Fitting a helical minibinder to the acetyltransferase NatA

A surface of tyrosines interspersed with charged side chains poses a double problem: a binder must cover the aromatic rings while leaving nearby hydroxyls and charges with partners or access to water. Such a site on the eukaryotic N-terminal acetyltransferase NatA was the target of a 92-residue minibinder. Every structure and binding outcome described here was computed rather than measured.

Target sequence: MNIRQATPDDLLNMQHCNLLCLPENYQMKYYFYHGLSWPQLSYIAEDDEKRIVGYVLAKMEEDPDDIPHGHITSLAVRRTYRRLGLAQKLMDQASRAMVECFGARYVSLHVRVSNRAALHLYENTLHFSKEDVEAKYYADGEDAFAMKRDLSNVAEMIAREKRDEPSRHQKSLPGSRRNKTS

Starting binder: GRLEKMLMKLRVDDIRDLAEDVRKMSSDPEERRFQKRQAREFAKAILHFVKVQLKDPNISPEYRALLTQVRDALRAFLAGNSDPLKEFAAAN

Backbone model:
Amino acid sequence: MNIRQATPDDLLNMQHCNLLCLPENYQMKYYFYHGLSWPQLSYIAEDDEKRIVGYVLAKMEEDPDDIPHGHITSLAVRRTYRRLGLAQKLMDQASRAMVECFGARYVSLHVRVSNRAALHLYENTLHFSKEDVEAKYYADGEDAFAMKRDLSNVAEMIAREKRDEPSRHQKSLPGSRRNKTS
Amino acid sequence: GRLEKMLMKLRVDDIRDLAEDVRKMSSDPEERRFQKRQAREFAKAILHFVKVQLKDPNISPEYRALLTQVRDALRAFLAGNSDPLKEFAAAN
Repeated sequence: MNIRQATPDDLLNMQHCNLLCLPENYQMKYYFYHGLSWPQLSYIAEDDEKRIVGYVLAKMEEDPDDIPHGHITSLAVRRTYRRLGLAQKLMDQASRAMVECFGARYVSLHVRVSNRAALHLYENTLHFSKEDVEAKYYADGEDAFAMKRDLSNVAEMIAREKRDEPSRHQKSLPGSRRNKTS
Repeated sequence: GRLEKMLMKLRVDDIRDLAEDVRKMSSDPEERRFQKRQAREFAKAILHFVKVQLKDPNISPEYRALLTQVRDALRAFLAGNSDPLKEFAAAN
């Protein structure tokens, strides 16, 4: 099982394999612009046969009245590959990249109020908090929880790694990027 | 160059598509709210790409001028004013 940054070809394969649940009118262009605009923030999980089994698609929000923050546009793992911690690994990679590449202070997302499995993941494993309920957010009229996770702990971890990063002749310290991103 | 002219056309096409989406929004309030959010998300993605491109010192003055117009039209749209977006689409 391997997690790596998505390429433009991966975006096509993700759509072809029906992994993405985006509005039909914008699927291809929206995918391409995420990969063009924030190539650092999209990741895939692939099996030993190089088949895509999960992904995260993320962006930076551009709100001049707010501090820098990212947004998770889509996160999916194939049903038969769930319970392997892939969603957490994908989110850790995207969140770390948001901090390293863009100075993100927090990350946000929306989730259906009825999606108990995703809510459990976001709240209990990924440490997101519910910030608001957005009425009729989804096309079918379902409400969303607007959820937010502070990224100061990720920024602190990266800073510690850089202070303690060994020369090319020294071993990495515990809690390094490899612990969070592999 | 030839590549830049192709890229300019793609930006024009994206703005035309966005302007058309805005024009064709449903009269149903719930459907319109969803369509508006989709259009805004598309606009934000284009805007970010355009801003990245504008940081490239090697793009031609012609492409830079187009990207500046596109950037300004998208900023106005995201601030609630669709007139520059529609004017750009009509002119190009």

The binder's third helix initially supplied most of the interface. Its Phe42, Ala45, Ile46 and Phe49 gathered around target Tyr33, while its Phe34 and Arg37 met the target loop spanning Tyr137 to Ala139. Each round altered the template, meaning the best design so far.

Round 1. Arg33His + Lys44His was predicted to be severely damaging. In the binder's third helix, Arg33 had hydrogen-bonded to the backbone of target Ala135, while Lys44 only grazed target Glu61. The variant could not be placed reliably. Histidine's shorter reach and usually neutral ring may have mattered at either position.

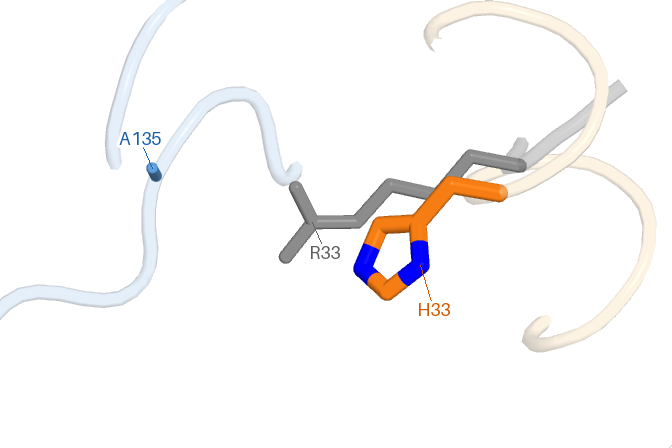
Arg33His is shown near target Ala135, with the old side chain gray, the new one orange and the target blue. Here and below, any dashes link polar atoms that lie close in one sampled model; a bond that most other predictions lack is treated as absent in the text.

Round 2. Glu41Ile + Phe42Leu + Ile46Lys brought a large predicted loss, with no dependable binding geometry. Binder Glu41 had formed a salt bridge with target Lys59 and a hydrogen bond with target Tyr30, neither possible for isoleucine. The other substitutions removed a ring and introduced a charge beside target Tyr33, so several causes were plausible.

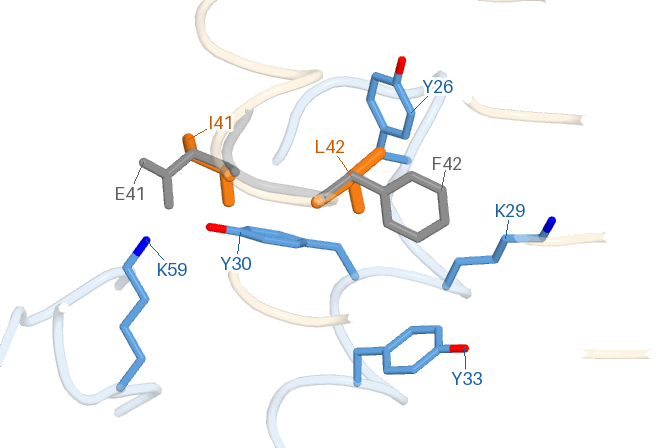
Glu41Ile and Phe42Leu are overlaid on the template's pose near target Lys29, Tyr30, Tyr33 and Lys59.

Round 3. For Met8Gln + Val12Pro + Phe49Ile, the predicted effect was strongly negative, and the binder's placement was uncertain. Of the replaced residues, only Phe49 had made steady contact, against target Tyr33 and Leu36. That packing may have suffered, or proline, which lacks a backbone amide hydrogen, may have disturbed the binder's second helix.

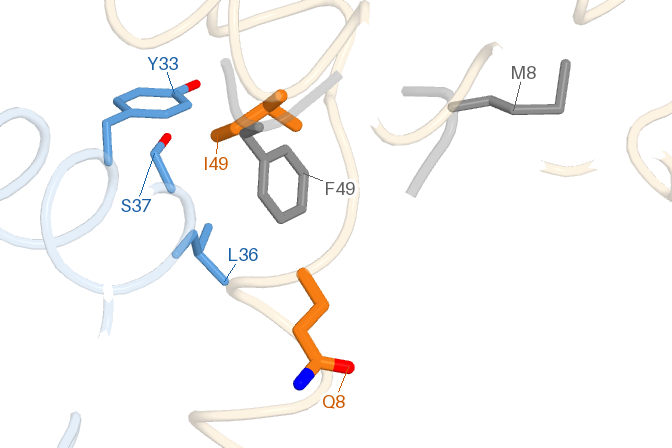
Phe49Ile and Met8Gln appear with target Tyr33, Leu36 and Ser37.

Round 4. Gln38Glu was predicted to be tolerated without benefit, so the starting design remained the template. The binder's glutamine had rested against target Pro23 and Tyr26, whereas glutamate merely brushed Tyr26. This packing apparently contributed little in the starting design.

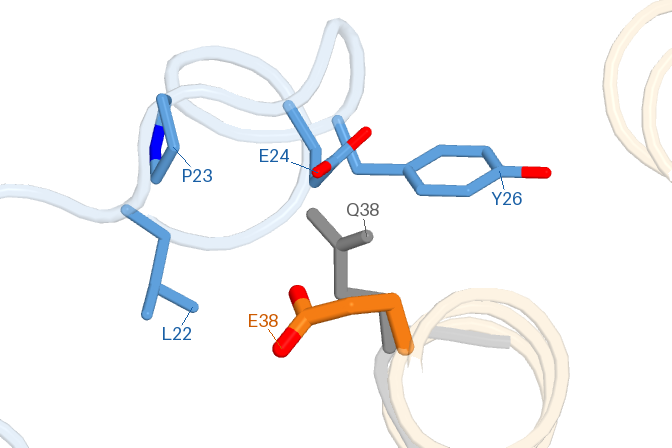
Gln38Glu is shown beside target Leu22, Pro23, Glu24 and Tyr26.

Round 5. Ile46Leu gave a predicted gain and entered the template. Both isomers lay against target Tyr33, but their surroundings shifted. Binder Leu10 now met that ring, binder Arg11 bonded to the same residue through its backbone instead of its side chain, and binder Glu4 reached target Pro8. Hydrogen bonds to target Tyr30 and Trp38 disappeared. Leucine branches farther from the backbone and may have allowed a better overall fit.

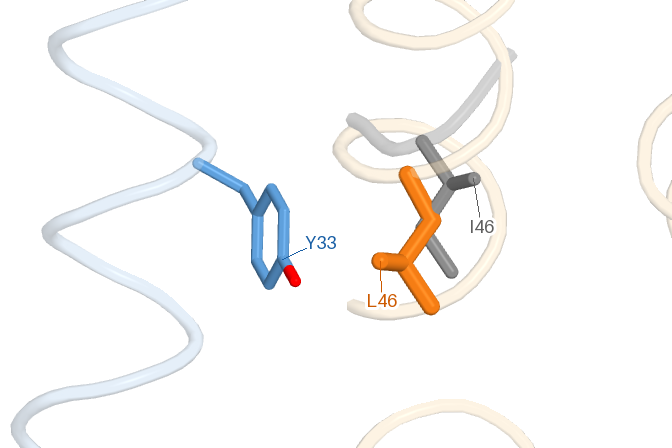
Ile46Leu is shown with target Tyr33.

Round 6. The Glu41Trp variant was expected to be a much weaker binder. Glutamate had lain against target Tyr30 while pairing with target Lys59. No trustworthy complex emerged, but this single substitution suggested that the middle of the third helix needed the negative charge, a modest volume, or both.

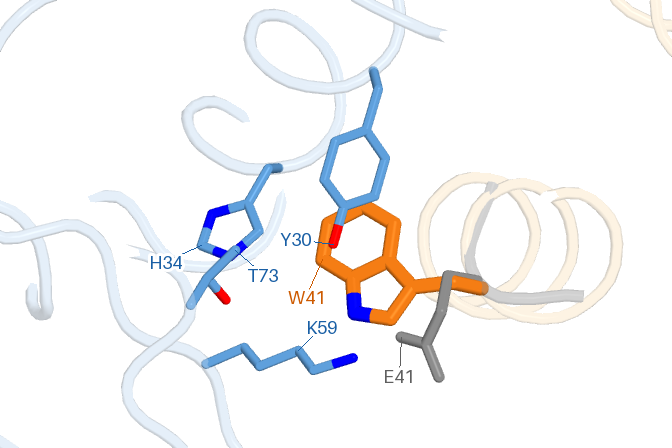
Glu41Trp is overlaid on the template's pose among target Tyr30, His34, Lys59 and Thr73.

Round 7. Phe34Tyr + Gln38Glu was predicted to be damaging. Binder Phe34 had contacted target Tyr138 and Ala139, and binder Gln38 had touched target Asn25. Added polarity might have made these positions costlier to withdraw from water, although the variant's geometry was too uncertain to tell.

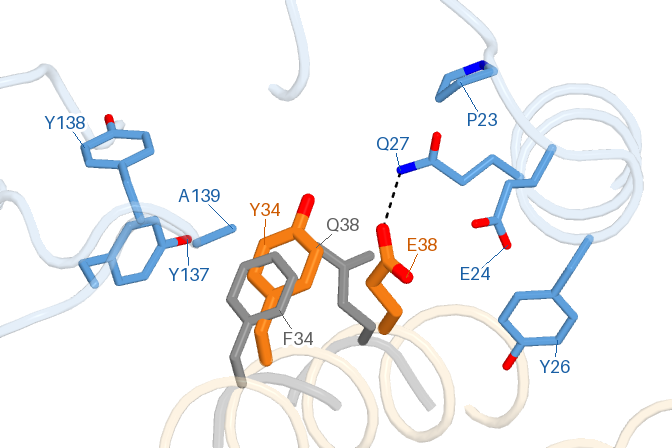
Phe34Tyr and Gln38Glu appear with target residues including Tyr26, Tyr138 and Ala139.

Round 8. Gln38Glu alone, now on the Leu46 template, produced a predicted loss. Packing against target Asn25 gave way to a glancing contact with target Tyr26, and the contacts acquired in round 5 vanished. A substitution tolerated earlier thus seemed to upset this template's particular arrangement.

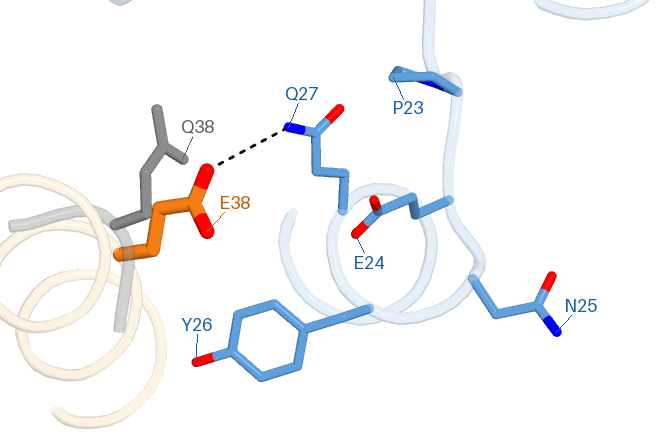
Gln38Glu is shown alongside target Pro23 through Gln27.

Round 9. Phe34Tyr alone had a negative predicted effect. Tyrosine retained contact with target Ala139 but not Tyr138, and the contacts acquired in round 5 were again lost. Accommodating the hydroxyl may have shifted the binder slightly.

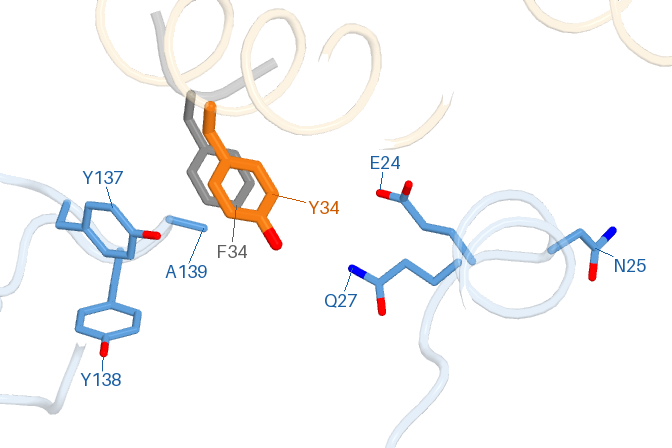
Phe34Tyr appears near target Glu24, Tyr137, Tyr138 and Ala139.

Round 10. Arg11Asn was predicted to be neutral and was not retained. This binder loop residue hydrogen-bonded to target Tyr33 through its backbone both before and after, which probably explained why the side chain could change. Elsewhere, packing was gained at target Glu24 and lost at target Pro8 and Lys136.

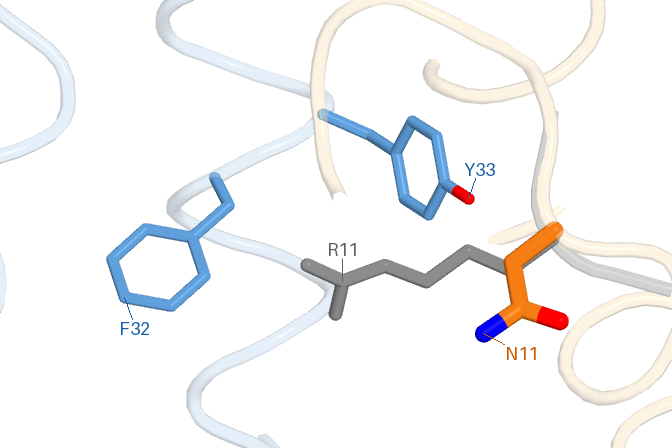
Arg11Asn is shown beside target Phe32 and Tyr33.

Round 11. Leu3Tyr + Asp14Trp + Arg33Tyr caused a large predicted loss and left the complex unresolved. Binder Leu3 had touched target Leu12, and binder Arg33 had bonded to the backbone of target Lys136. Asp14, in the second helix, had paired with target Lys29 and hydrogen-bonded to target Tyr33. Losing its carboxylate was one plausible cause, inseparable from the added bulk.

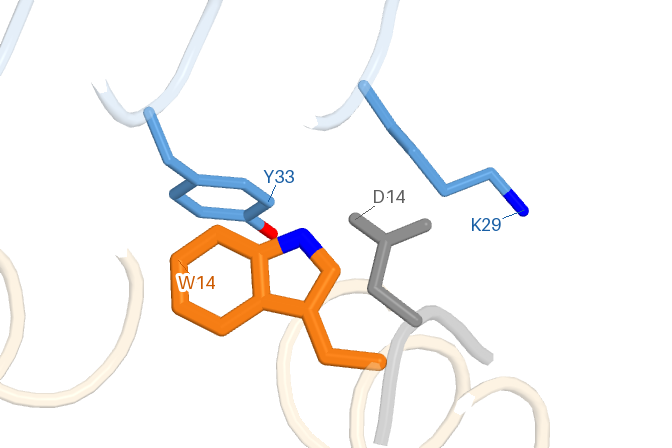
Asp14Trp is overlaid on the template's pose near target Lys29 and Tyr33.

Round 12. Glu4His + Asp14Gln + Ala45Phe was predicted to be highly damaging, and no reliable arrangement was found. Binder Ala45 had sat close against target Tyr30 and Tyr33, probably leaving little room for a phenyl ring. Neutralizing binder Asp14 or disturbing binder Glu4 at target Pro8 could also have contributed.

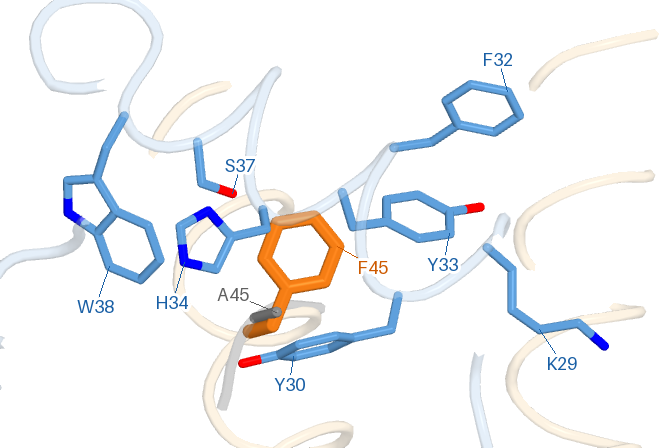
Ala45Phe appears among target Tyr30, Tyr33, His34 and Ser37.

Round 13. Phe34Tyr + Leu46Ile + Val52Leu was predicted to be advantageous and became the template, undoing round 5. Binder Leu52 reached target Ser37, whereas the shorter valine had made no lasting contact. Binder Tyr34 met both target Tyr138 and Ala139, Ile46 stayed against target Tyr33, and Glu41 regained its hydrogen bond to target Tyr30. Since Phe34Tyr alone had been unfavorable, the benefit presumably arose from its companions or from the combination.

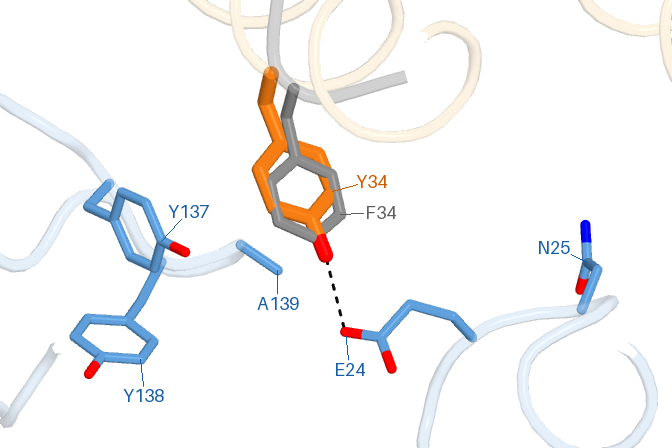
Phe34Tyr is shown with target Glu24, Asn25 and Tyr137 through Ala139.

Round 14. With Arg37Lys + His48Arg, the predicted effect was strongly negative, and the binder had no well-defined position. Binder Arg37 had lain along target Tyr137 and bonded to its backbone, while binder His48 had touched target Trp38 and bonded to target Glu62. Lysine lacks arginine's flat guanidinium group, and arginine is longer than histidine, so shape may have mattered more than positive charge.

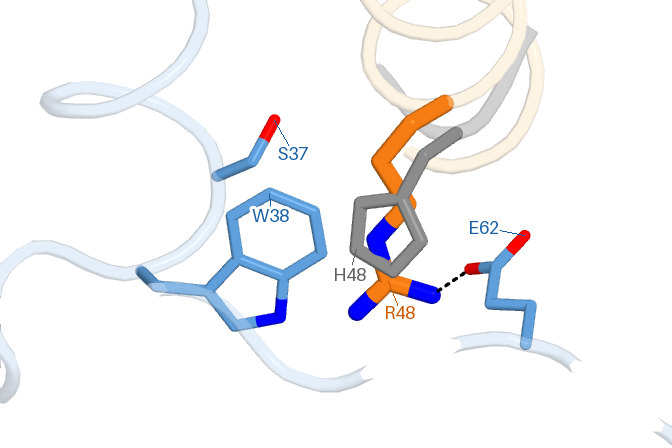
His48Arg appears beside target Ser37, Trp38 and Glu62.

Round 15. The Val12Pro + Tyr34Phe + Phe49Ile variant was expected to be a far weaker binder. It yielded no credible complex. Phenylalanine at binder position 34 had served earlier templates, so suspicion fell on the pair shared with round 3: proline in a helix and isoleucine facing target Tyr33 and Leu36.

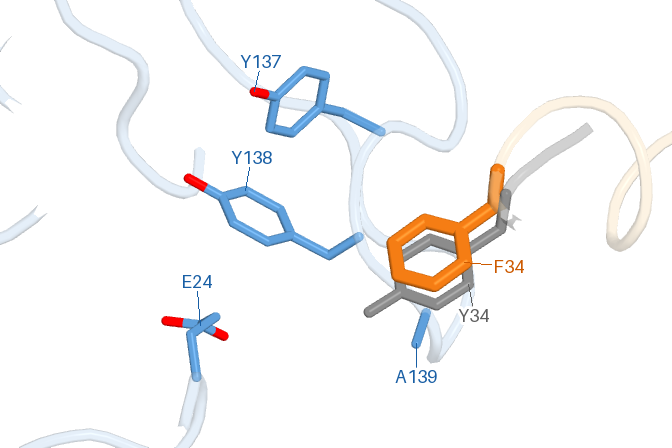
Tyr34Phe is shown near target Glu24, Tyr137, Tyr138 and Ala139.

Round 16. Leu10Val + Phe49Leu delivered a predicted gain, and both substitutions were carried forward. Binder Leu49 preserved the packing against target Tyr33 and Leu36 and added a backbone hydrogen bond to target Ser37, which also gained bonds from binder Ala45 and His48. The hydrogen bond to target Tyr30 was lost. In the binder's loop, Val10 just brushed target Tyr33, where leucine had lacked steady contact. The smaller residue at position 49 may have let the helix settle closer, though neither substitution was tested alone.

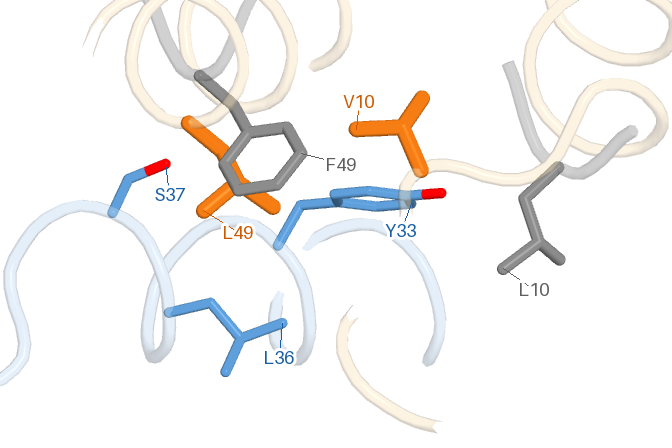
Phe49Leu and Leu10Val appear with target Tyr33, Leu36 and Ser37.

Round 17. Met8Gln + Tyr34Phe + Leu49Glu led to a large predicted loss, with no convincing placement. Binder Met8 and Leu49 had both touched target Leu36, so polar replacements, especially glutamate, probably suited that nonpolar patch poorly. Any effect of removing the binder's hydroxyl near target Tyr138 could not be separated.

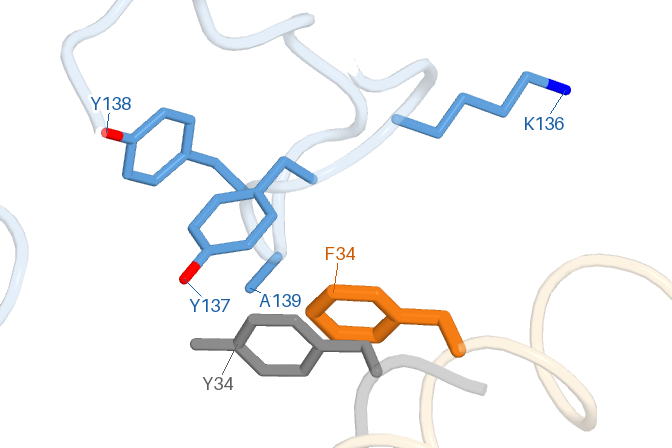
Tyr34Phe is shown alongside target Lys136 through Ala139.

The best design was the template from round 16, which differed from the start by Leu10Val + Phe34Tyr + Phe49Leu + Val52Leu. Its interface was modelled with confidence, and it was expected to be a much stronger binder than the starting design.

Final binder: GRLEKMLMKVRVDDIRDLAEDVRKMSSDPEERRYQKRQAREFAKAILHLVKLQLKDPNISPEYRALLTQVRDALRAFLAGNSDPLKEFAAAN

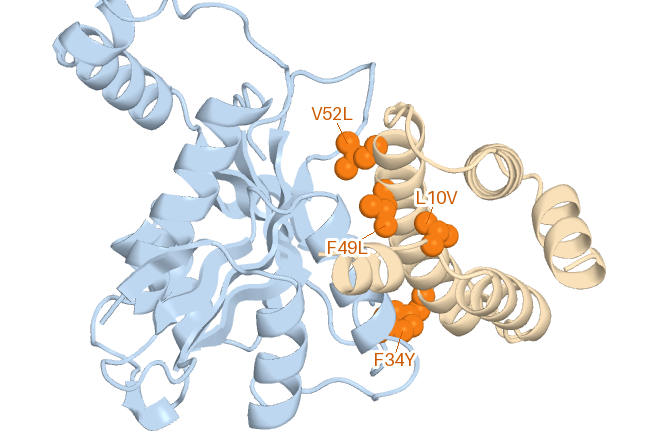
The final complex is shown with the target pale blue, the binder pale orange and the side chains that differ from the start as orange spheres.

For this target, the predictions favored a nonpolar helical face over target Tyr33, Leu36 and Ser37, built from binder Phe42, a small Ala45, an aliphatic residue at 46, and leucines at 49 and 52. Around it they favored complementary polar groups: binder Asp14 and Asp17 for target Lys29, Glu41 for target Lys59, and His48 and Lys51 for target Glu62. Binder Arg37 and an aromatic ring at 34 covered the target loop around Tyr138, with the choice of ring depending on context. The predictions argued directly against tryptophan at binder position 41 and found no benefit in glutamate at 38. More tentatively, because the substitutions came in groups, they disfavored charge at 46 or 49, bulk at 45, proline at 12, and replacement of binder Asp14, Arg33, Arg37 or His48.